# Tuning a nanobody against a Sigma-70 family sigma factor

The target is an RNA polymerase sigma factor of the Sigma-70 family, from Rikenellaceae.

Target sequence: MQVSFLWERFKKGDAAAFETLYNNHIDELLRYGSRFTRDTTLIEDCIHDLFVRLYERRDSLNSPNSLKAYLLTSLRREILLNIKRQNVPQKDISQSEFILDIDIEQAIIRSELKQEQLEQVQQVIDSLSDRQREVIFLSFYNGLSNDEISQILGINNQSVRNLLSQGLKRMRSETQLPSLLLITTLSKFI

Starting nanobody, numbered sequentially along the chain: QVQLVETGGGLVQPGGSLKLSCAASGSTFRILAMGWYRQAPGKQRELVATMLQDFPDSSEDSVKGRFTISRDNAKNTVYLQMNSLKPEDTAVYYCNAVFAGLPAEEYWGQGTQVTVSS

Structure prediction before any mutation:
């Protein structure tokens, strides 16, 4: 992996480089965090802590193969740890920990799918495992490679491919929609 | 600026063959999927074939045994080989691509006319 000029400036403590790294990734990090919780303050605090830690440890960091995957991995860990601290034993816990919802109103306006078809797709999404929903999000919304997803989730590449394939197969069989329409809907409206 | 350029349409006799090409350019984002749609006069646009970038065993053709989709990843190009063409295959054929992004974006080519006529 080639080291970028921006990364080298960041390691030397260049404040403008650090700000640029932050600005380049903040929207993606906020979007990913929102799949775990609606608590925007929690998400923002986790992102802040992540970048503070990145800056403090900049001298000891090797250039990551994928900075994007490194940041998402770090955010995922921080959010999950903070959610666990909020889930005391006497509180009920949501059955689903990864949110993947279609914006049905926008999809009706902008796609060839009818409301009934979109509702069927959402129902199948809701029946998938949390891990399958997360792999679908990371692959189609974020466009990450299977290796990057493997790094983020801490599972091997073949397991990522299996989860995604199984999720897509289930959606096709239960909705009877072609893969391109499913991928288009997921990529544009989640 | 993303562009999808279709080529390979034209006039062909029934039973003939054509190979359509769609080249994608203008983006550094990864392509998630490419596909072919067609729209005959007076009909709704319909999906003909899909090529999934990372899941080739999940790719689909909608016209049994006659149309085959293939790809050249190095050129960001997908092809539609159309065999045993029938007058009912007459349509404008559109390339579609879904690019990764936040959110991902869908793009369409301008279309290429395929006419099957004696």
């Amino acid at each position: 992996m080639q080291v970028s000029f921006l990364w080298e400036r960041f390691k030397k403590g260049d404040a403008a480089a650090f700000e640029t790294l932050y600005n380049n990734h903040i929207d993606e990090l906020l979007r990913y965090g929102s799949r775990f919780t609606r608590d925007t303050t929690l998400i923002e605090d986790c992102i802040h802590d992540l970048f503070v830690r990145l800056y403090e440890r900049r001298d000891s960091l090797n250039s990551p193969n994928s900075l994007k995957a490194y940041l998402l991995t770090s955010l995922r860990r921080e959010i999950l740890l903070n959610i666990k601290r909020q889930n005391v034993p006497q509180k009920d816990i949501s059955q689903s920990e990864f949110i993947l919802d279609i914006d049905i109103e926008q999809a009706i306006i902008r796609s060839e799918l009818k409301q009934e078809q979109l509702e069927q797709v959402q129902q199948v999404i809701d029946s998938l495992s949390d891990r399958q929903r997360e792999v679908i999000f990371l692959s189609f919304y974020n466009g990450l490679s299977n290796d990057e997803i493997s790094q983020i989730l801490g599972i091997n590449n073949q397991s990522v491919r299996n989860l995604l394939s199984q999720g897509l197969k289930r959606m096709r069989s239960e909705t009877q929609l072609p893969s391109l329409l499913l991928i288009t809907t997921l990529s544009k409206f989640i | 600026q993303v562009q999808l350029v279709e080529t390979g349409g034209g006039l062909v006799q029934p039973g003939g063959s054509l190979k359509l090409s769609c080249a994608a350019s203008g983006s550094t984002f990864r392509i998630l999927a490419m596909g072919w749609y067609r729209q005959a006069p007076g009909k709704q646009r319909e999906l003909v074939a899909t090529m999934l970038q990372d899941f080739p065993d999940s790719s689909e053709d909608s016209v049994k045994g006659r149309f085959t989709i293939s790809r050249d990843n190095a050129k960001n190009t997908v092809y539609l080989q159309m065999n045993s063409l029938k007058p009912e295959d007459t349509a404008v054929y559109y390339c579609n691509a879904v690019f990764a992004g936040l959110p991902a974006e869908e793009y369409w080519g301008q279309g290429t006319q395929v006419t099957v006529s004696s």

All structures and binding outcomes here are computational predictions, not measurements.

## 1. p.Phe55Met

With p.Phe55Met in CDR2, the candidate comes out level with the starting design in the prediction. The phenylalanine lies against target Phe140 and Leu164, while methionine keeps Leu164 and trades Phe140 for Ser165. Another large hydrophobic side chain apparently serves about as well. The starting design remains the parent.

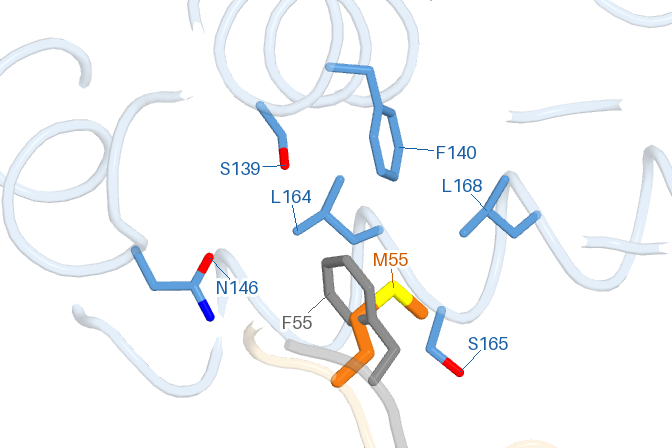
The p.Phe55Met change near target Phe140, Leu164 and Ser165, with the old side chain gray, the new one orange and target residues blue. Here and below, any dashes link polar atoms that lie close in one sampled model; the description keeps to bonds found in a majority of the models.

## 2. p.Arg30Ser

The CDR1 change p.Arg30Ser is expected to reduce affinity. Arginine hydrogen-bonds to the backbone of target Gly143 and Leu144, whereas the serine candidate cannot be placed reliably on the target. Serine is probably too short to reach that loop, and the parent keeps Arg30.

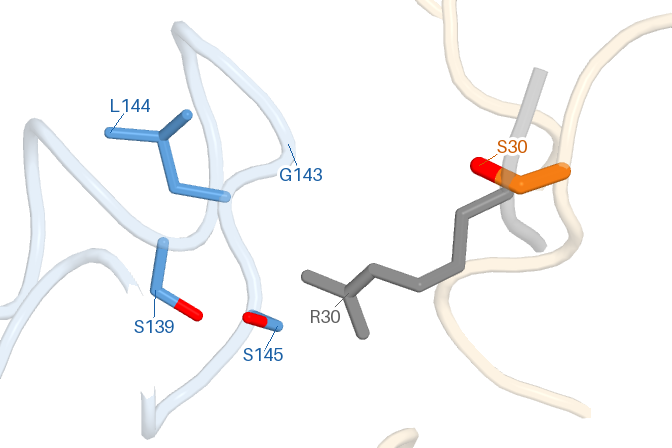
The p.Arg30Ser change beside target Ser139, Gly143, Leu144 and Ser145.

## 3. p.Asn96Asp and p.Val98Thr

Together, p.Asn96Asp and p.Val98Thr in CDR3 come out behind in the prediction. In the parent, Asn96 grazes target Leu180 and Val98 rests on target Thr184. The candidate has no trustworthy pose to compare. Added charge and polarity may suit this rather apolar helix face poorly, though either change could be responsible. Both are dropped.

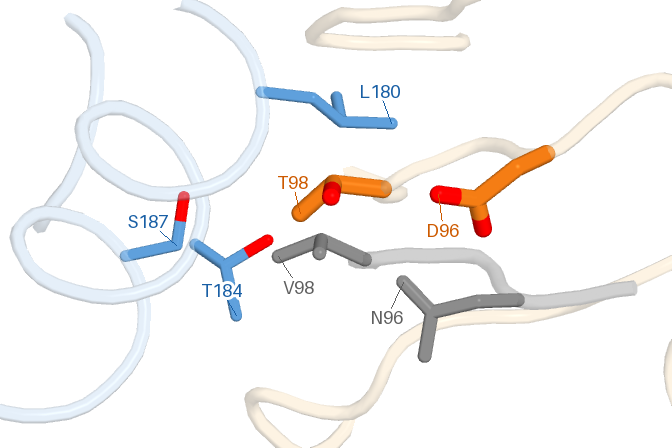
The p.Asn96Asp and p.Val98Thr changes with target Leu180, Thr184 and Ser187.

## 4. p.Ser58Glu

In CDR2, p.Ser58Glu is expected to enhance affinity. Serine hardly reaches target Arg172 and Ser179, but glutamate forms a salt bridge with the arginine and hydrogen-bonds to both the backbone and side chain of Ser179. The binder's Glu60 gives up its own bridge to Arg172, which suggests that position 58 is the better place for this carboxylate. This candidate becomes the parent.

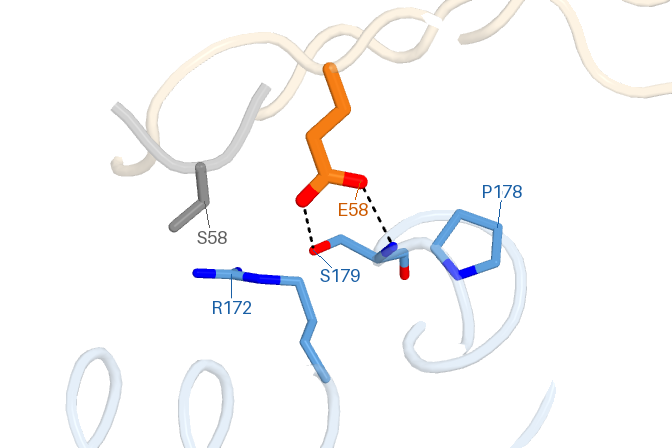
The p.Ser58Glu change near target Arg172, Pro178 and Ser179, with the old binder superposed on the new pose.

## 5. p.Ala33Asp and p.Phe55Tyr

Combining p.Ala33Asp in CDR1 with p.Phe55Tyr in CDR2 puts the candidate far behind in the prediction. The parent's Ala33 sits against target Ile183, and its Phe55 among target Phe140, Leu164, Ser165 and Leu168. No reliable binding mode emerges for the candidate. Burying a carboxylate or a hydroxyl on these mostly hydrophobic surfaces is plausibly costly, but the effects cannot be separated. Neither change is kept.

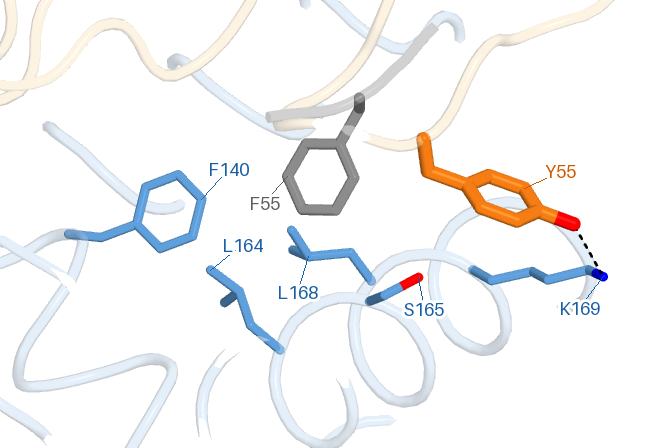
The p.Phe55Tyr change among target Phe140, Leu164, Ser165 and Leu168.

## 6. p.Gly101Pro and p.Glu106Ala

The CDR3 pair p.Gly101Pro and p.Glu106Ala is expected to leave affinity about unchanged. Proline loses the glycine's faint contact with target Tyr141. Alanine loses the glutamate's salt bridge to target Lys188 and only brushes Thr184.

The pose also shifts. Binder Leu52 gains target Leu164 and Leu168, and binder Gln53 hydrogen-bonds to target Ser139, while framework Leu47 and Thr50 leave the target's Pro178–Leu180 patch. These gains and losses may cancel. The parent stays.

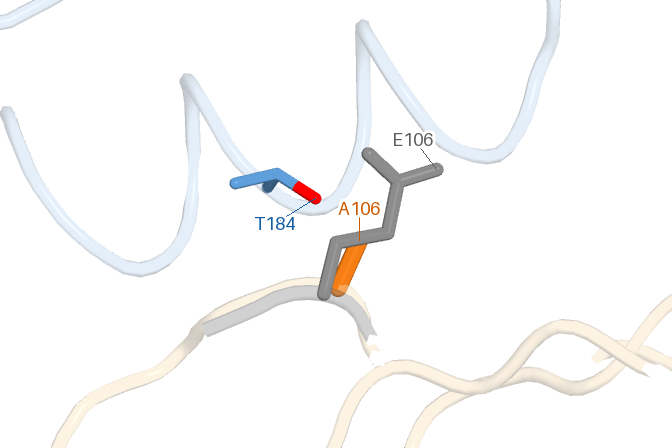
The p.Glu106Ala change beside target Thr184, with the old binder superposed on the new pose.

## 7. p.Leu52Ile and p.Ala104Gly

A candidate carrying p.Leu52Ile in CDR2 and p.Ala104Gly in CDR3 comes out ahead in the prediction. Isoleucine keeps target Ile183 and exchanges Ser179 for Phe140. Glycine gives up packing against target Ser187 but preserves the hydrogen bond between their backbones, which needs no side chain.

Elsewhere, binder Gln53 bonds to target Ser139 and binder Asp57 engages target Arg172 and Ser179, although the binder's Leu47 and Phe55 lose some packing. A better-seated CDR2 may explain the gain, but neither change can be credited alone. Both carry forward.

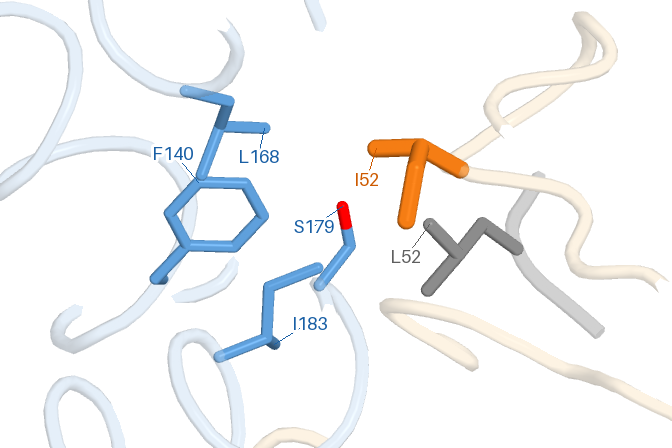
The p.Leu52Ile change with target Phe140, Leu168, Ser179 and Ile183.

## 8. p.Val98Asn

On its own, p.Val98Asn in CDR3 is expected to reduce affinity. Valine packs against target Thr184, whereas asparagine only skims it and Leu180. Further along the loop, Leu102 loses target Tyr141 and Gly104 loses its bond to target Ser187. CDR2 gains contacts, including a salt bridge from Asp54 to target Arg161, without making up the difference. A compact apolar side chain seems to help seat CDR3, and Val98 stays.

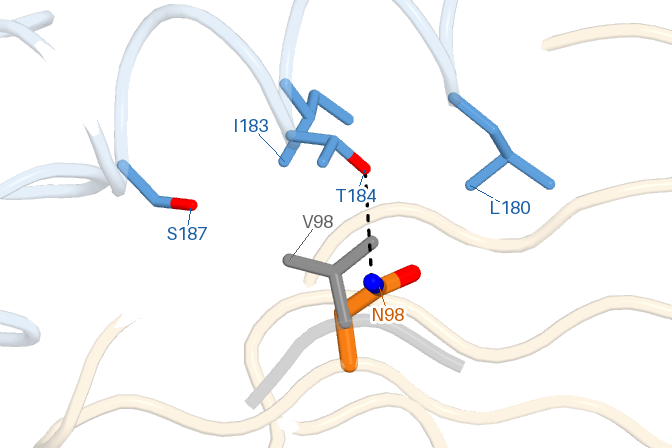
The p.Val98Asn change facing target Leu180, Ile183, Thr184 and Ser187.

## 9. p.Gln53His and p.Val98Tyr

With p.Gln53His in CDR2 and p.Val98Tyr in CDR3, the candidate falls far behind in the prediction. Histidine replaces glutamine's hydrogen bonds to target Ser139 and Asn146 with packing against Leu164. Tyrosine contacts target Leu180 and hydrogen-bonds to Thr184, yet binder Pro103, Gly104 and Glu106 lose contacts with target Lys188, Ser187 and Thr184, respectively. The bulky ring may lever CDR3 off the helix, though the lost glutamine bonds could matter as much. Both changes are discarded.

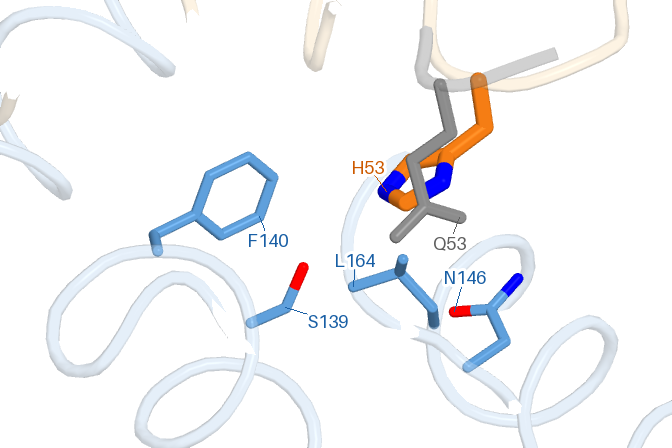
The p.Gln53His change near target Ser139, Phe140, Asn146 and Leu164.

## 10. p.Asp57Pro

The CDR2 change p.Asp57Pro comes out ahead in the prediction. Aspartate forms a salt bridge with target Arg172 and a hydrogen bond with Ser179, while proline makes no lasting contact. Binder Glu58 also loses its bond to the Ser179 backbone.

In return, binder Leu47, Gln53 and Phe55 gain packing against target Pro178, Phe140 and Leu164, respectively. Proline may hold the loop in a favorable shape, and a second acid at Arg172 may be dispensable. This is the new parent.

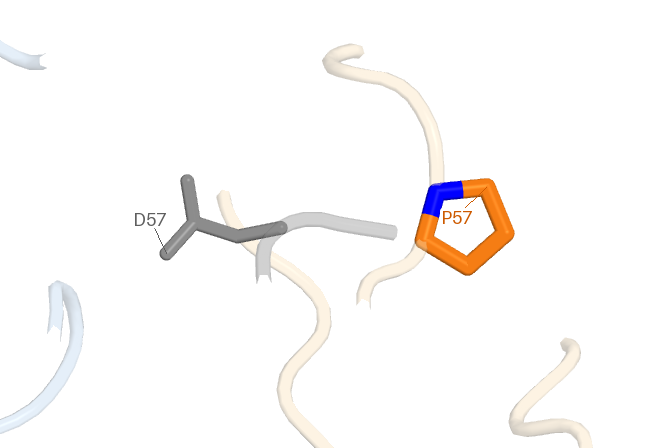
The p.Asp57Pro change, with the old binder superposed on the new pose.

## 11. p.Phe55Val

Affinity is expected to fall with p.Phe55Val in CDR2. The ring spans target Leu164, Ser165 and Leu168, whereas valine scarcely reaches Leu168. Binder Ile52 and Gln53 both lose target Phe140, and Gln53 loses its bond to target Ser139, although binder Asp54 gains one to target Asn146. Since methionine is tolerated in the first candidate, reach probably matters more than aromaticity. The parent keeps Phe55.

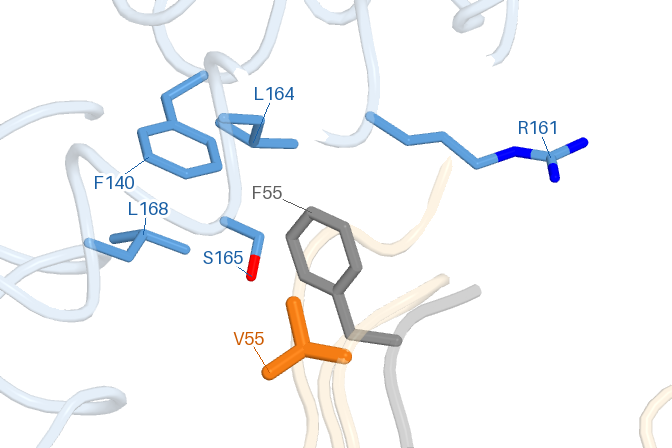
The p.Phe55Val change with target Phe140, Leu164, Ser165 and Leu168.

## 12. p.Ala100Thr

In CDR3, p.Ala100Thr leaves the candidate behind in the prediction. Alanine lightly touches target Asn142 and Gly143. Threonine packs against Gly143, while binder Ile52 loses target Phe140. A branched side chain may crowd this target loop, but the contacts offer no clear explanation. The parent retains Ala100.

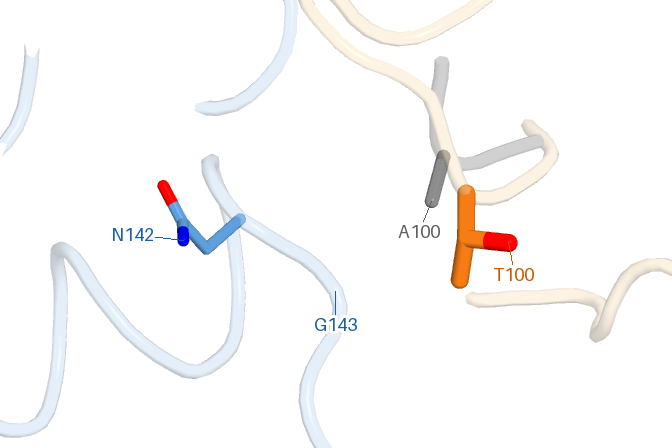
The p.Ala100Thr change beside target Asn142 and Gly143.

## 13. p.Ile52Val and p.Glu58Lys

Two CDR2 changes, p.Ile52Val and p.Glu58Lys, are together expected to reduce affinity. Valine holds target Ile183 but no longer reaches Phe140 or Ser179. Lysine forfeits the glutamate's bonds to target Arg172 and Ser179 and finds no stable partner. A positive charge near arginine is a likely penalty, though the thinner packing may contribute too. The parent is unchanged.

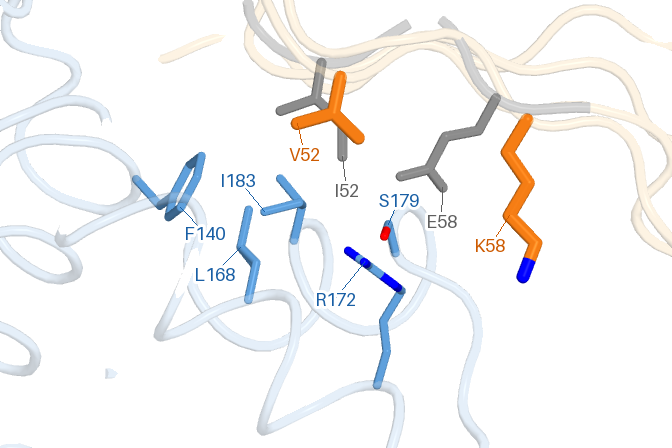
The p.Ile52Val and p.Glu58Lys changes with target Phe140, Arg172, Ser179 and Ile183.

## 14. p.Phe99Tyr and p.Gly101Ser

Pairing p.Phe99Tyr with p.Gly101Ser in CDR3 brings the candidate out ahead in the prediction. Neither position holds a persistent target contact before or after. Binder Ile52 even loses target Phe140, and binder Leu102 loses target Glu28, so the contacts do not explain the gain. An effect on loop conformation is possible. Both changes pass into the new parent.

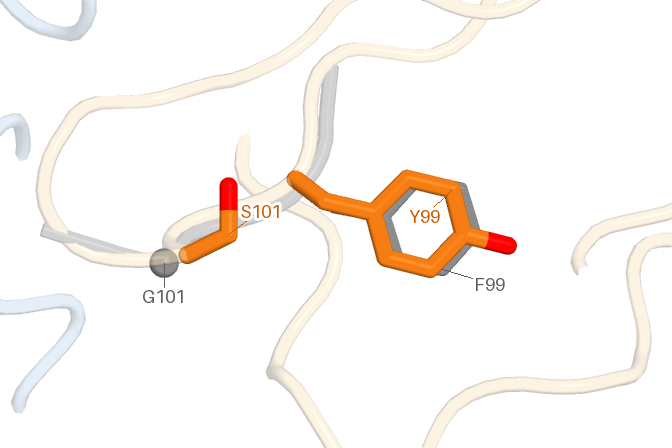
The p.Phe99Tyr and p.Gly101Ser changes in the binder.

## 15. p.Asp54Tyr and p.Leu102Pro

The combination of p.Asp54Tyr in CDR2 and p.Leu102Pro in CDR3 is expected to reduce affinity sharply. Aspartate only grazes target Arg161, while tyrosine settles against Leu164 and Leu168. Proline abandons the leucine's packing on target Tyr141 and Asn142. Binder Arg30 moves from target Gly143 to Ser139, and binder Gln53 loses its own bond to that serine. The new aromatic contact apparently cannot offset this rearrangement and may help cause it. Neither change is kept.

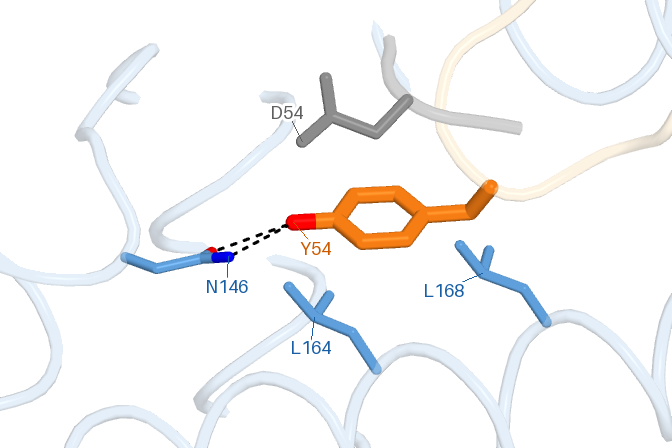
The p.Asp54Tyr change near target Asn146, Leu164 and Leu168, with the old binder superposed on the new pose.

## 16. p.Phe55Leu and p.Leu102Pro

When p.Phe55Leu in CDR2 accompanies p.Leu102Pro, the candidate comes out behind in the prediction. The new leucine keeps target Leu164 and Ser165 and adds Arg161, while proline again leaves target Tyr141 and Asn142. Binder Arg30 gains a salt bridge to target Glu148 but loses packing on Gly143, and CDR2 contacts reshuffle. With position 55 still well packed, proline is the likelier cause, although it is not tested alone. The parent stands.

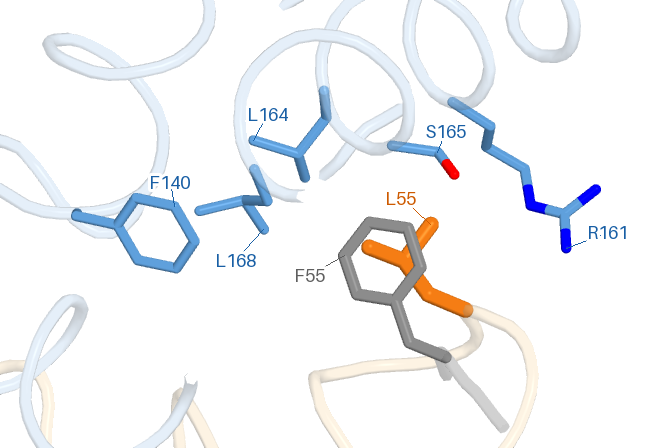
The p.Phe55Leu change among target Arg161, Leu164, Ser165 and Leu168.

## 17. p.Ile52Ala and p.Leu102Pro

Lower affinity is expected from p.Ile52Ala in CDR2 combined with p.Leu102Pro. Alanine retains only a trace of the isoleucine's packing against target Ser179 and Ile183, and proline again lacks the leucine's contacts. Binder Phe55 gains target Arg172, Ser179 and Ile183, perhaps filling the vacated space, while binder Arg30 and Gln53 lose their bonds to target Gly143 and Ser139. Either change could account for the result, and both are dropped.

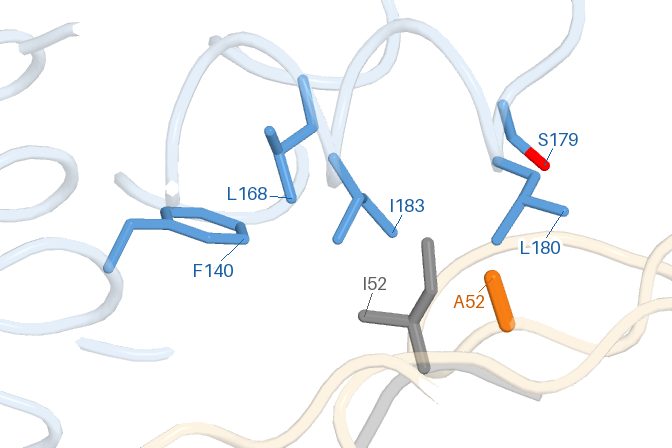
The p.Ile52Ala change with target Phe140, Ser179, Leu180 and Ile183.

## The final design and what the target favors

Candidate 14 is the best overall and comes out far ahead of the starting nanobody in the prediction, with a confidently modelled interface. It carries p.Leu52Ile, p.Asp57Pro, p.Ser58Glu, p.Phe99Tyr, p.Gly101Ser and p.Ala104Gly.

Final sequence: QVQLVETGGGLVQPGGSLKLSCAASGSTFRILAMGWYRQAPGKQRELVATMIQDFPPESEDSVKGRFTISRDNAKNTVYLQMNSLKPEDTAVYYCNAVYASLPGEEYWGQGTQVTVSS

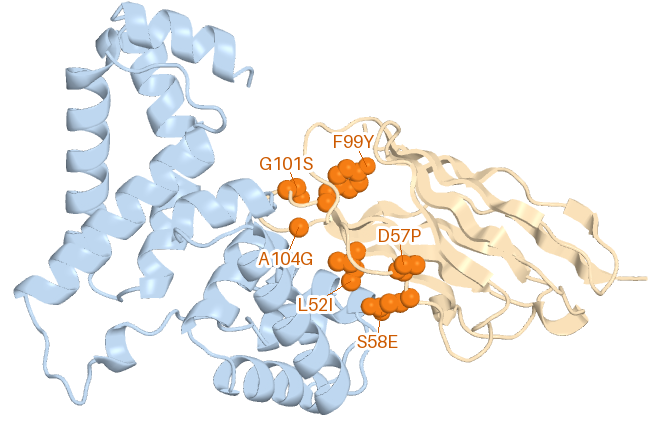
The final complex, with the target pale blue, the binder pale orange and side chains that differ from the start as orange spheres.

In CDR2, the predictions favor glutamate at 58 to engage target Arg172 and Ser179, with proline beside it at 57. They also favor substantial hydrophobic side chains: isoleucine at 52 against target Ile183, and phenylalanine or something of similar reach at 55 against target Leu164. Binder Gln53 adds a hydrogen bond to target Ser139.

In CDR1, they favor the long hydrogen-bond donor Arg30 at the backbone of target Gly143 and Leu144. Binder Leu32 covers target Phe140 and Ile183, and framework Tyr37, Leu47 and Thr50 surround target Leu180, though these four positions are untested.

In CDR3, the favored arrangement has compact, apolar Val98 on target Thr184, a small residue at 100, Leu102 on target Tyr141 and Asn142, and the backbone of residue 104 bonded to target Ser187. The salt bridge from binder Glu106 to target Lys188 looks dispensable in the one pairing tried.

The predictions disfavor serine at 30, valine at 55, asparagine at 98 and threonine at 100. On the weaker evidence of paired changes, they also argue against aspartate at 33, a smaller residue at 52, lysine at 58, tyrosine at 98 and proline at 102. Extra contacts at one position often bring no predicted benefit when the surrounding loops lose their hold.